Substitutions in a minibinder against an Arabidopsis ARID domain

The binder covers a patch of helices and adjoining loops on the ARID domain of AT-rich interactive domain-containing protein 3 from Arabidopsis thaliana. This surface mixes aromatic side chains, small hydroxyl-bearing residues and positive charges. All structures and binding effects described here are model predictions, and experiments might show otherwise.

Target sequence: EEDQSAFMKELDSFFRERNMDFKPPKFYGEGLNCLKLWRAVTRLGGYDKVTGSKLWRQVGESFRPPKTCTTVSWTFRGFYEKALLEYERHKV

Starting minibinder, 87 residues in four helices: SRRAMVAEVRRFMQANADHVRQFLGDDRDGRAKLRLFKRNANRIVRAAGSGSPRKLARAFKRMGRDIDEEDAKATAKIVLAIIRKHQ

Here is the predicted structure of the unmutated complex.
Amino acid sequence: EEDQSAFMKELDSFFRERNMDFKPPKFYGEGLNCLKLWRAVTRLGGYDKVTGSKLWRQVGESFRPPKTCTTVSWTFRGFYEKALLEYERHKV
Amino acid sequence: SRRAMVAEVRRFMQANADHVRQFLGDDRDGRAKLRLFKRNANRIVRAAGSGSPRKLARAFKRMGRDIDEEDAKATAKIVLAIIRKHQ
């Protein structure tokens, strides 16, 4: 809640400083909890580790996608790439 | 029947195209990704209708390369279950 909002402000500031457009991801019409996504991926070792170990479906399952959705891996990898990958690389 | 099986596979793939549309936005990048998904979906539906296991396997492998390997495996599991249900 408060942590989520603070994190979104930090991301917005990060992108603004680099003259980049920040479009927060949406998941079924609701704003995606980017802090949750950041924590899930960071705990698993970051973007390259999650991609290499094929853990994107695992990351996305914690967001409880519909059972008929079989694009979870592609979707959450894409969310991370757009919202968090540049931020991850800057924090290193 | 084959017609019923193909219709069910098509409905499943269409539901996932709808998910893609909602997730990837309506910008240029999202539209391009939706078109790529729909091309793969059409290949899968046609391959399922052909009765050829080899064509179907190739369609899933192509989806893994074009879209995502994890998701291609998840899709294959469901499509194969639909095919078995109608046998």
């Amino acid at each position: 809640e408060e942590d989520q909002s603070a994190f979104m402000k930090e991301l917005d500031s990060f992108f603004r400083e680099r003259n980049m457009d920040f479009k927060p991801p949406k998941f079924y019409g609701e704003g995606l909890n980017c802090l949750k996504l950041w924590r899930a991926v960071t705990r698993l070792g970051g973007y390259d580790k999650v991609t290499g170990s094929k853990l994107w479906r695992q990351v996305g399952e914690s967001f409880r996608p519909p059972k008929t959705c079989t694009t979870v891996s592609w979707t959450f990898r894409g969310f991370y790439e757009k919202a968090l990958l540049e931020y991850e690389r800057h924090k290193v | 029947s084959r017609r019923a099986m193909v219709a069910e596979v098509r409905r499943f793939m269409q539901a996932n195209a709808d998910h893609v549309r909602q997730f990837l936005g309506d910008d240029r990048d999202g539209r391009a990704k939706l078109r790529l998904f729909k091309r793969n979906a059409n290949r899968i539906v046609r391959a399922a209708g052909s009765g050829s296991p080899r064509k179907l396997a190739r369609a899933f492998k192509r989806m893994g390369r074009d879209i995502d390997e994890e998701d291609a495996k998840a899709t294959a599991k469901i499509v194969l279950a639909i095919i078995r249900k109608h046998q």

Binding is evaluated for H19I/A74Y/T75L, which is predicted to hurt it greatly. In the starting binder, His19 on helix 1 hydrogen-bonds to target Thr68, while on helix 4 Ala74 touches target Thr70 and Thr75 hydrogen-bonds to it. Isoleucine and leucine cannot form these side-chain bonds, but the new complex is too uncertain to reveal a cause.

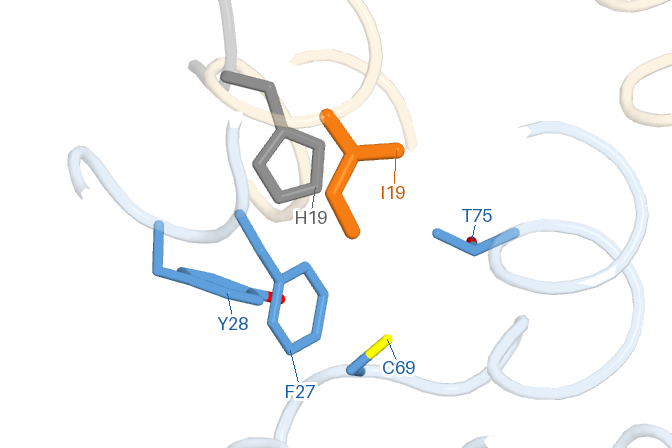
H19I near target Phe27, Tyr28, Cys69 and Thr75, with the old binder overlaid on the new pose, the old side chain gray, the new one orange and target residues blue. Only one of the repeated predictions is pictured each time, with dashes for its possible hydrogen bonds; only those that persist from model to model count as bonds in the text.

Modeled next is Q22S/F23M, which appears to enhance binding. On binder helix 1, Gln22 only grazes target Tyr28, whereas Ser22 rests against it and forms a hydrogen bond between backbones. Met23 retains the contacts of Phe23 with target Phe27, Tyr28 and Thr75, and trades Phe79 for Cys69. Flexible methionine may fit this aromatic patch better than a rigid ring, although neither substitution is isolated. Both are carried forward.

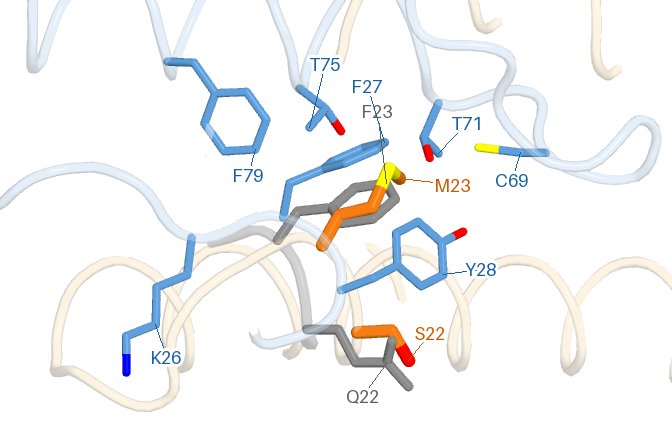
Q22S/F23M with target Phe27, Tyr28, Cys69, Thr75 and Phe79.

For K33D/T75Q, the predicted result is poorer binding. Binder residue 33, on helix 2, touches target Trp74 as either lysine or aspartate. Gln75 bonds to the backbone of target Thr70 in place of the threonine's hydrogen bond, and binder Asn16 and His19 lose their bonds to target Thr68. The longer side chain may unsettle the fit against this loop, though the charge reversal could also matter.

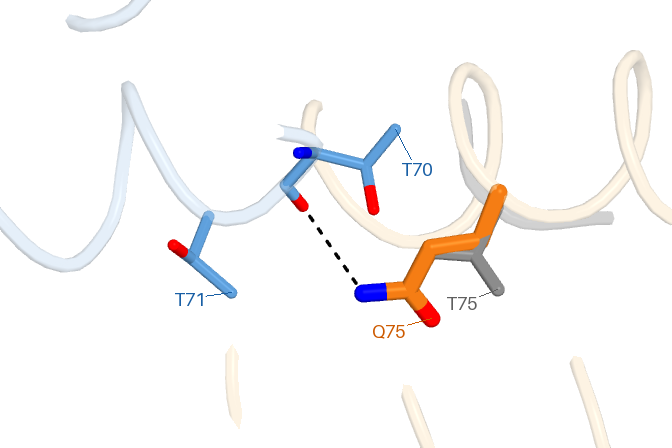
T75Q with target Thr70 and Thr71.

If the binder carries A74L, it is expected to bind more strongly. Ala74 touches only target Thr70, while leucine also reaches target Arg57. The larger nonpolar side chain probably fills space that alanine leaves open, and it joins the best design so far.

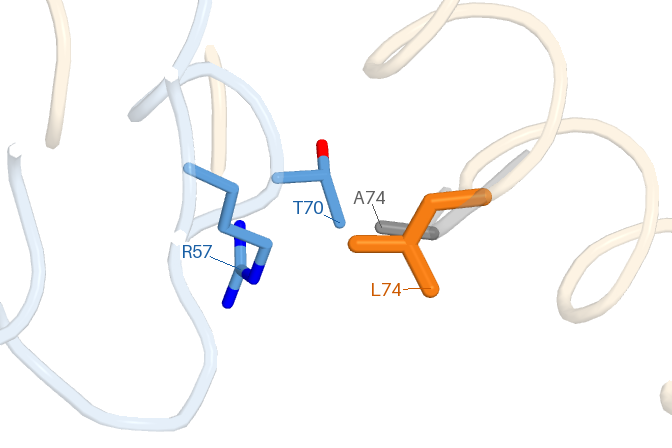
A74L with target Arg57 and Thr70.

With L24Y/I67E, computed binding holds about steady against the best design so far. Binder Tyr24 preserves leucine's contact with target Phe79 and adds a hydrogen bond to target Thr75. On helix 3, Glu67 still lies against target Trp74 but loses the backbone hydrogen bond that Ile67 makes to it. Gains and losses may cancel, and neither substitution is kept.

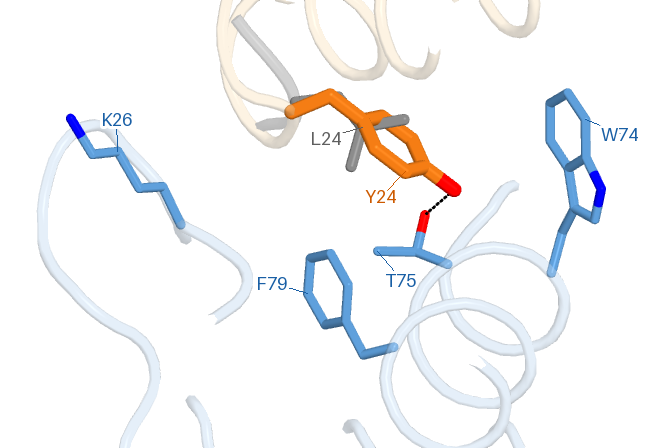
L24Y with target Lys26, Trp74, Thr75 and Phe79.

Evaluation of F37T/D68W predicts a large loss of binding. Binder Phe37 lies against target Thr71 and Trp74, whereas Thr37 makes no lasting contact. Asp68, in a binder loop, hydrogen-bonds to target Ser73 and forms a salt bridge with Arg77. Tryptophan spreads toward target Thr51, Lys54 and Trp56 but supplies neither polar interaction, and the binder shifts. Lost aromatic packing and lost charge pairing are both plausible causes.

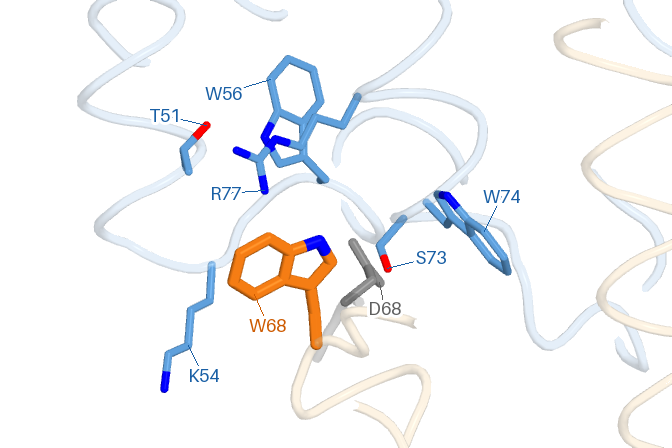
D68W with target Lys54, Trp56, Ser73 and Arg77, the old binder overlaid on the new pose.

In the model, M23Y/K33V/I67V appears to impair binding severely. Binder Tyr23 leaves methionine's site at target Phe27, Tyr28 and Cys69 and lies along the helix bearing Gly78, Phe79 and Lys82. Both valines still touch target Trp74, although Val67 loses a backbone bond to it. The ring may fit the original site poorly, but its effect cannot be separated from that of the valines.

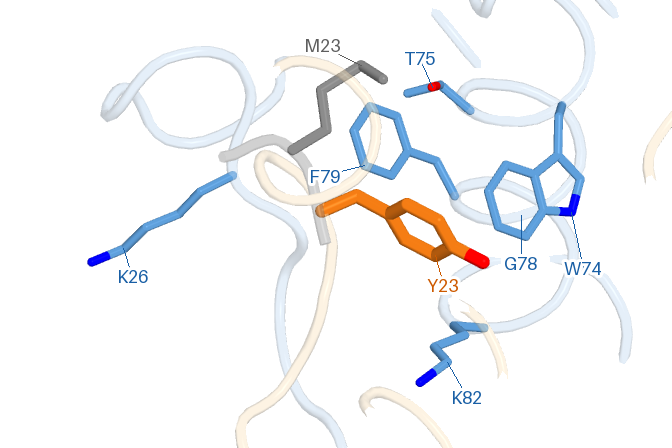
M23Y with target Thr75, Gly78, Phe79 and Lys82, the old binder overlaid on the new pose.

The net prediction for N16Q/H19D/H86N is improved binding. Binder Gln16, one methylene longer than asparagine, keeps the bonds to target Thr70 and also reaches the backbone of Thr68. Asp19 gives up histidine's bond to target Thr68 and only brushes Pro66 and Cys69, while binder residue 86 has no stable contact in either form. Glutamine's reach is a plausible but unisolated explanation. All three substitutions are carried forward.

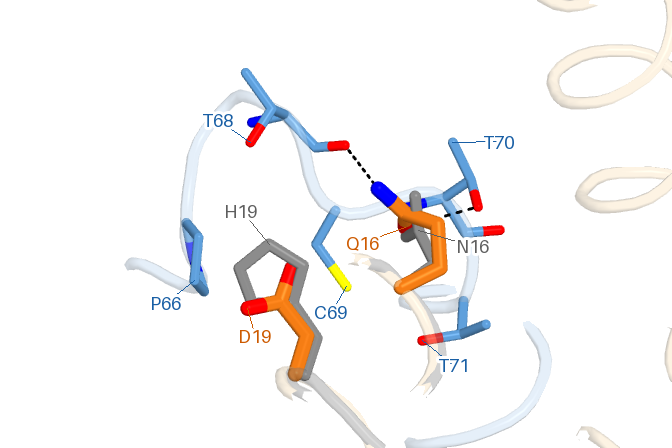
N16Q/H19D with target Pro66, Thr68, Cys69 and Thr70.

If edited by Q16L/M23L/I78Q, the binder is expected to bind less strongly. Leu16 touches target Cys69 and Thr71 but forfeits glutamine's hydrogen bonds. Leu23 stays on target Phe27 while leaving Tyr28 and Cys69 for Pro25, Thr75 and Phe76. Gln78 meets target Thr68, where Ile78 only skims Thr70, but the new packing apparently does not repay the lost bonds.

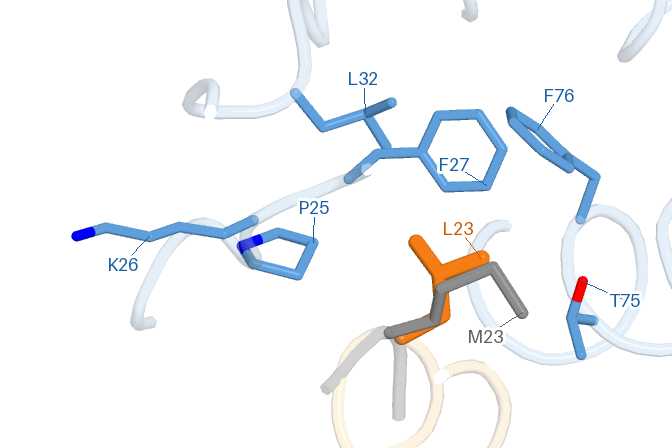
M23L with target Pro25, Phe27, Thr75 and Phe76, the old binder overlaid on the new pose.

With T75A, computed binding deteriorates relative to the best design so far. Alanine lacks the hydroxyl of binder Thr75, loses its hydrogen bond to target Thr70 and scarcely reaches that residue. Because this substitution stands alone, it directly supports a role for the threonine, probably through that bond.

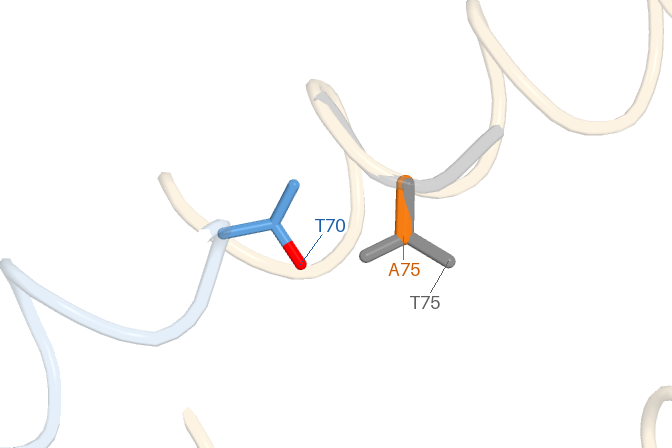
T75A with target Thr70.

Binding is evaluated for S22L/K33L/E70A, which weakens it sharply in the prediction. Binder Glu70, on helix 4, hydrogen-bonds to target Ser73 and to the backbone of Leu55, Trp56 and Arg57, an arrangement well suited to a carboxylate. Ala70 merely touches Arg57. Leu22 loses serine's contact with target Tyr28, while Leu33 remains on target Trp74. Loss of the glutamate network is the likeliest cause, though it is not tested alone.

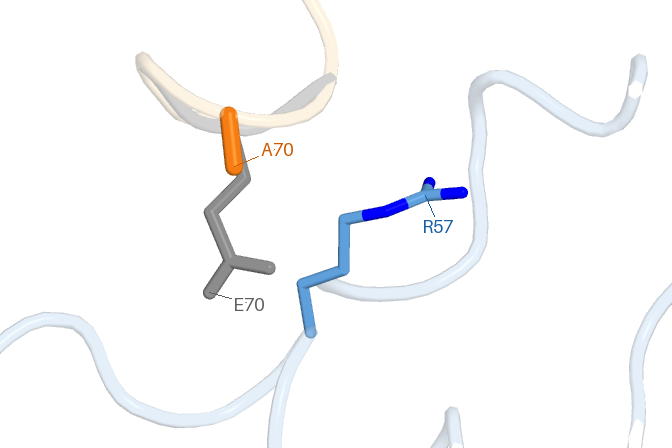
E70A with target Arg57, the old binder overlaid on the new pose.

Modeled on its own, S22V appears to leave binding essentially unaffected. Valine rests against target Tyr28 as serine does, which suggests that the hydroxyl is dispensable. The binder retains Ser22.

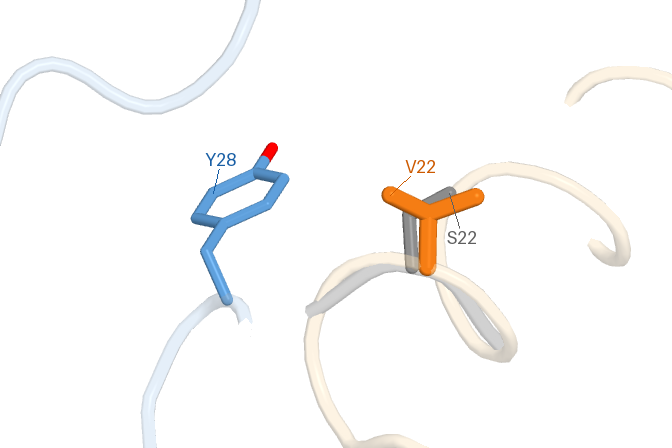
S22V with target Tyr28.

For Q16H/K33F/E70L, the predicted result is far poorer binding. The substitutions replace binder Gln16 and Glu70, which both bond to target backbone, and Lys33 beside target Trp74. Leucine cannot reproduce the glutamate's bonds, but no reliable placement of the binder emerges, so new contacts cannot explain the result.

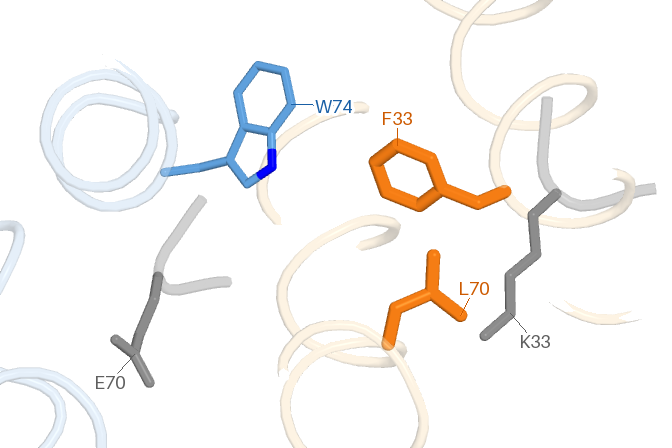
K33F/E70L with target Trp74, the old binder overlaid on the new pose.

If the binder carries M23W/D29E/L74G, it is expected to bind much less strongly. Trp23 abandons methionine's site for target Trp74, Thr75 and Phe79, hydrogen-bonding to Thr75. Glu29 loses the salt bridge that Asp29 makes with target Lys82. Gly74 gives up most of leucine's contact with target Thr70 and may also destabilize helix 4. Any of these changes could contribute.

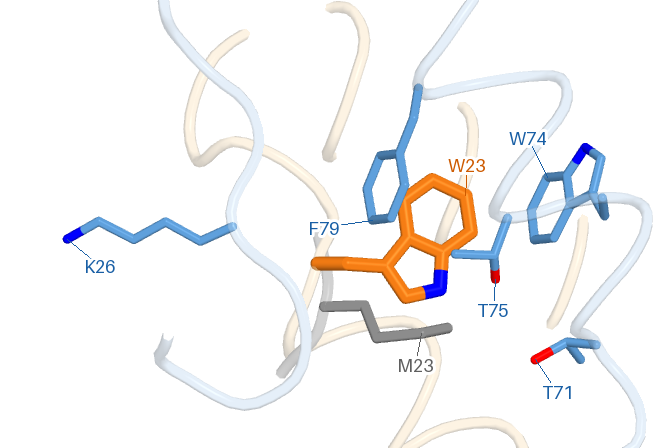
M23W with target Trp74, Thr75 and Phe79, the old binder overlaid on the new pose.

With Q16T/K33L/L74Y, computed binding falls below that of the best design so far. Binder Thr16 seems too short to make glutamine's bonds to target Thr68 and Thr70, while Leu33 still touches target Trp74. Tyr74 keeps leucine's contact with target Thr70 and bonds to the backbone of Lys67. However, the binder shifts and its Met23 loses the backbone bond to target Tyr28, so the losses may outweigh this gain.

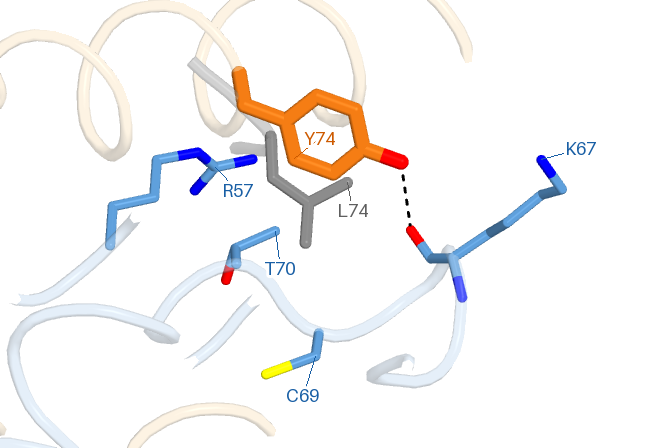
L74Y with target Arg57, Lys67, Cys69 and Thr70, the old binder overlaid on the new pose.

The best design overall carries N16Q/H19D/Q22S/F23M/A74L/H86N. It is predicted to bind far better than the starting binder, and its interface is modeled with confidence.

Final sequence: SRRAMVAEVRRFMQAQADDVRSMLGDDRDGRAKLRLFKRNANRIVRAAGSGSPRKLARAFKRMGRDIDEEDAKLTAKIVLAIIRKNQ

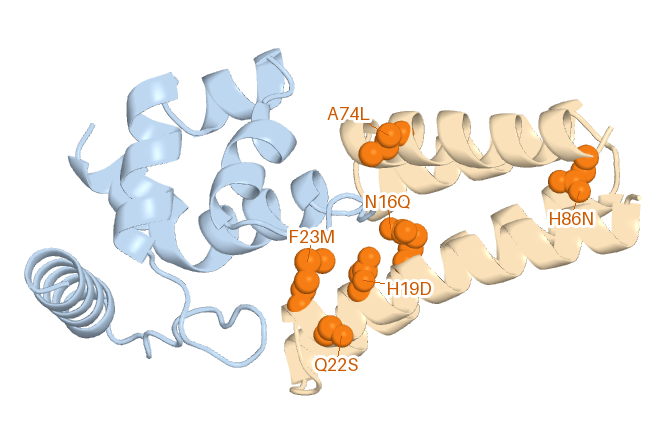
The final complex, with the target pale blue, the binder pale orange and side chains that differ from the start as orange spheres.

The predictions favor a binder that surrounds target Thr70 with hydrogen bonds and nonpolar packing. Binder Gln16 provides a long polar side chain, Thr75 a short hydroxyl-bearing one, and Phe12 and Leu74 the packing. Of these, Leu74 and Thr75 have support from single substitutions. Against target Phe27, Tyr28 and Cys69, flexible methionine is favored at binder position 23, with either serine or valine at 22.

The favored design also places binder Val20, Phe37 and Ile67 around target Trp74. Its acidic residues have specific partners: Glu70 bonds to the target backbone from Leu55 to Arg57, Asp71 to that of Ser73 and Trp74, and Asp68 and Asp29 pair with target Arg77 and Lys82. The predictions argue against aromatic rings at binder position 23, tryptophan at 68, shrinking 37 or 74, and removing the hydrogen bonds at 16, 70 or 75, although most of these cautions rest on designs with several substitutions.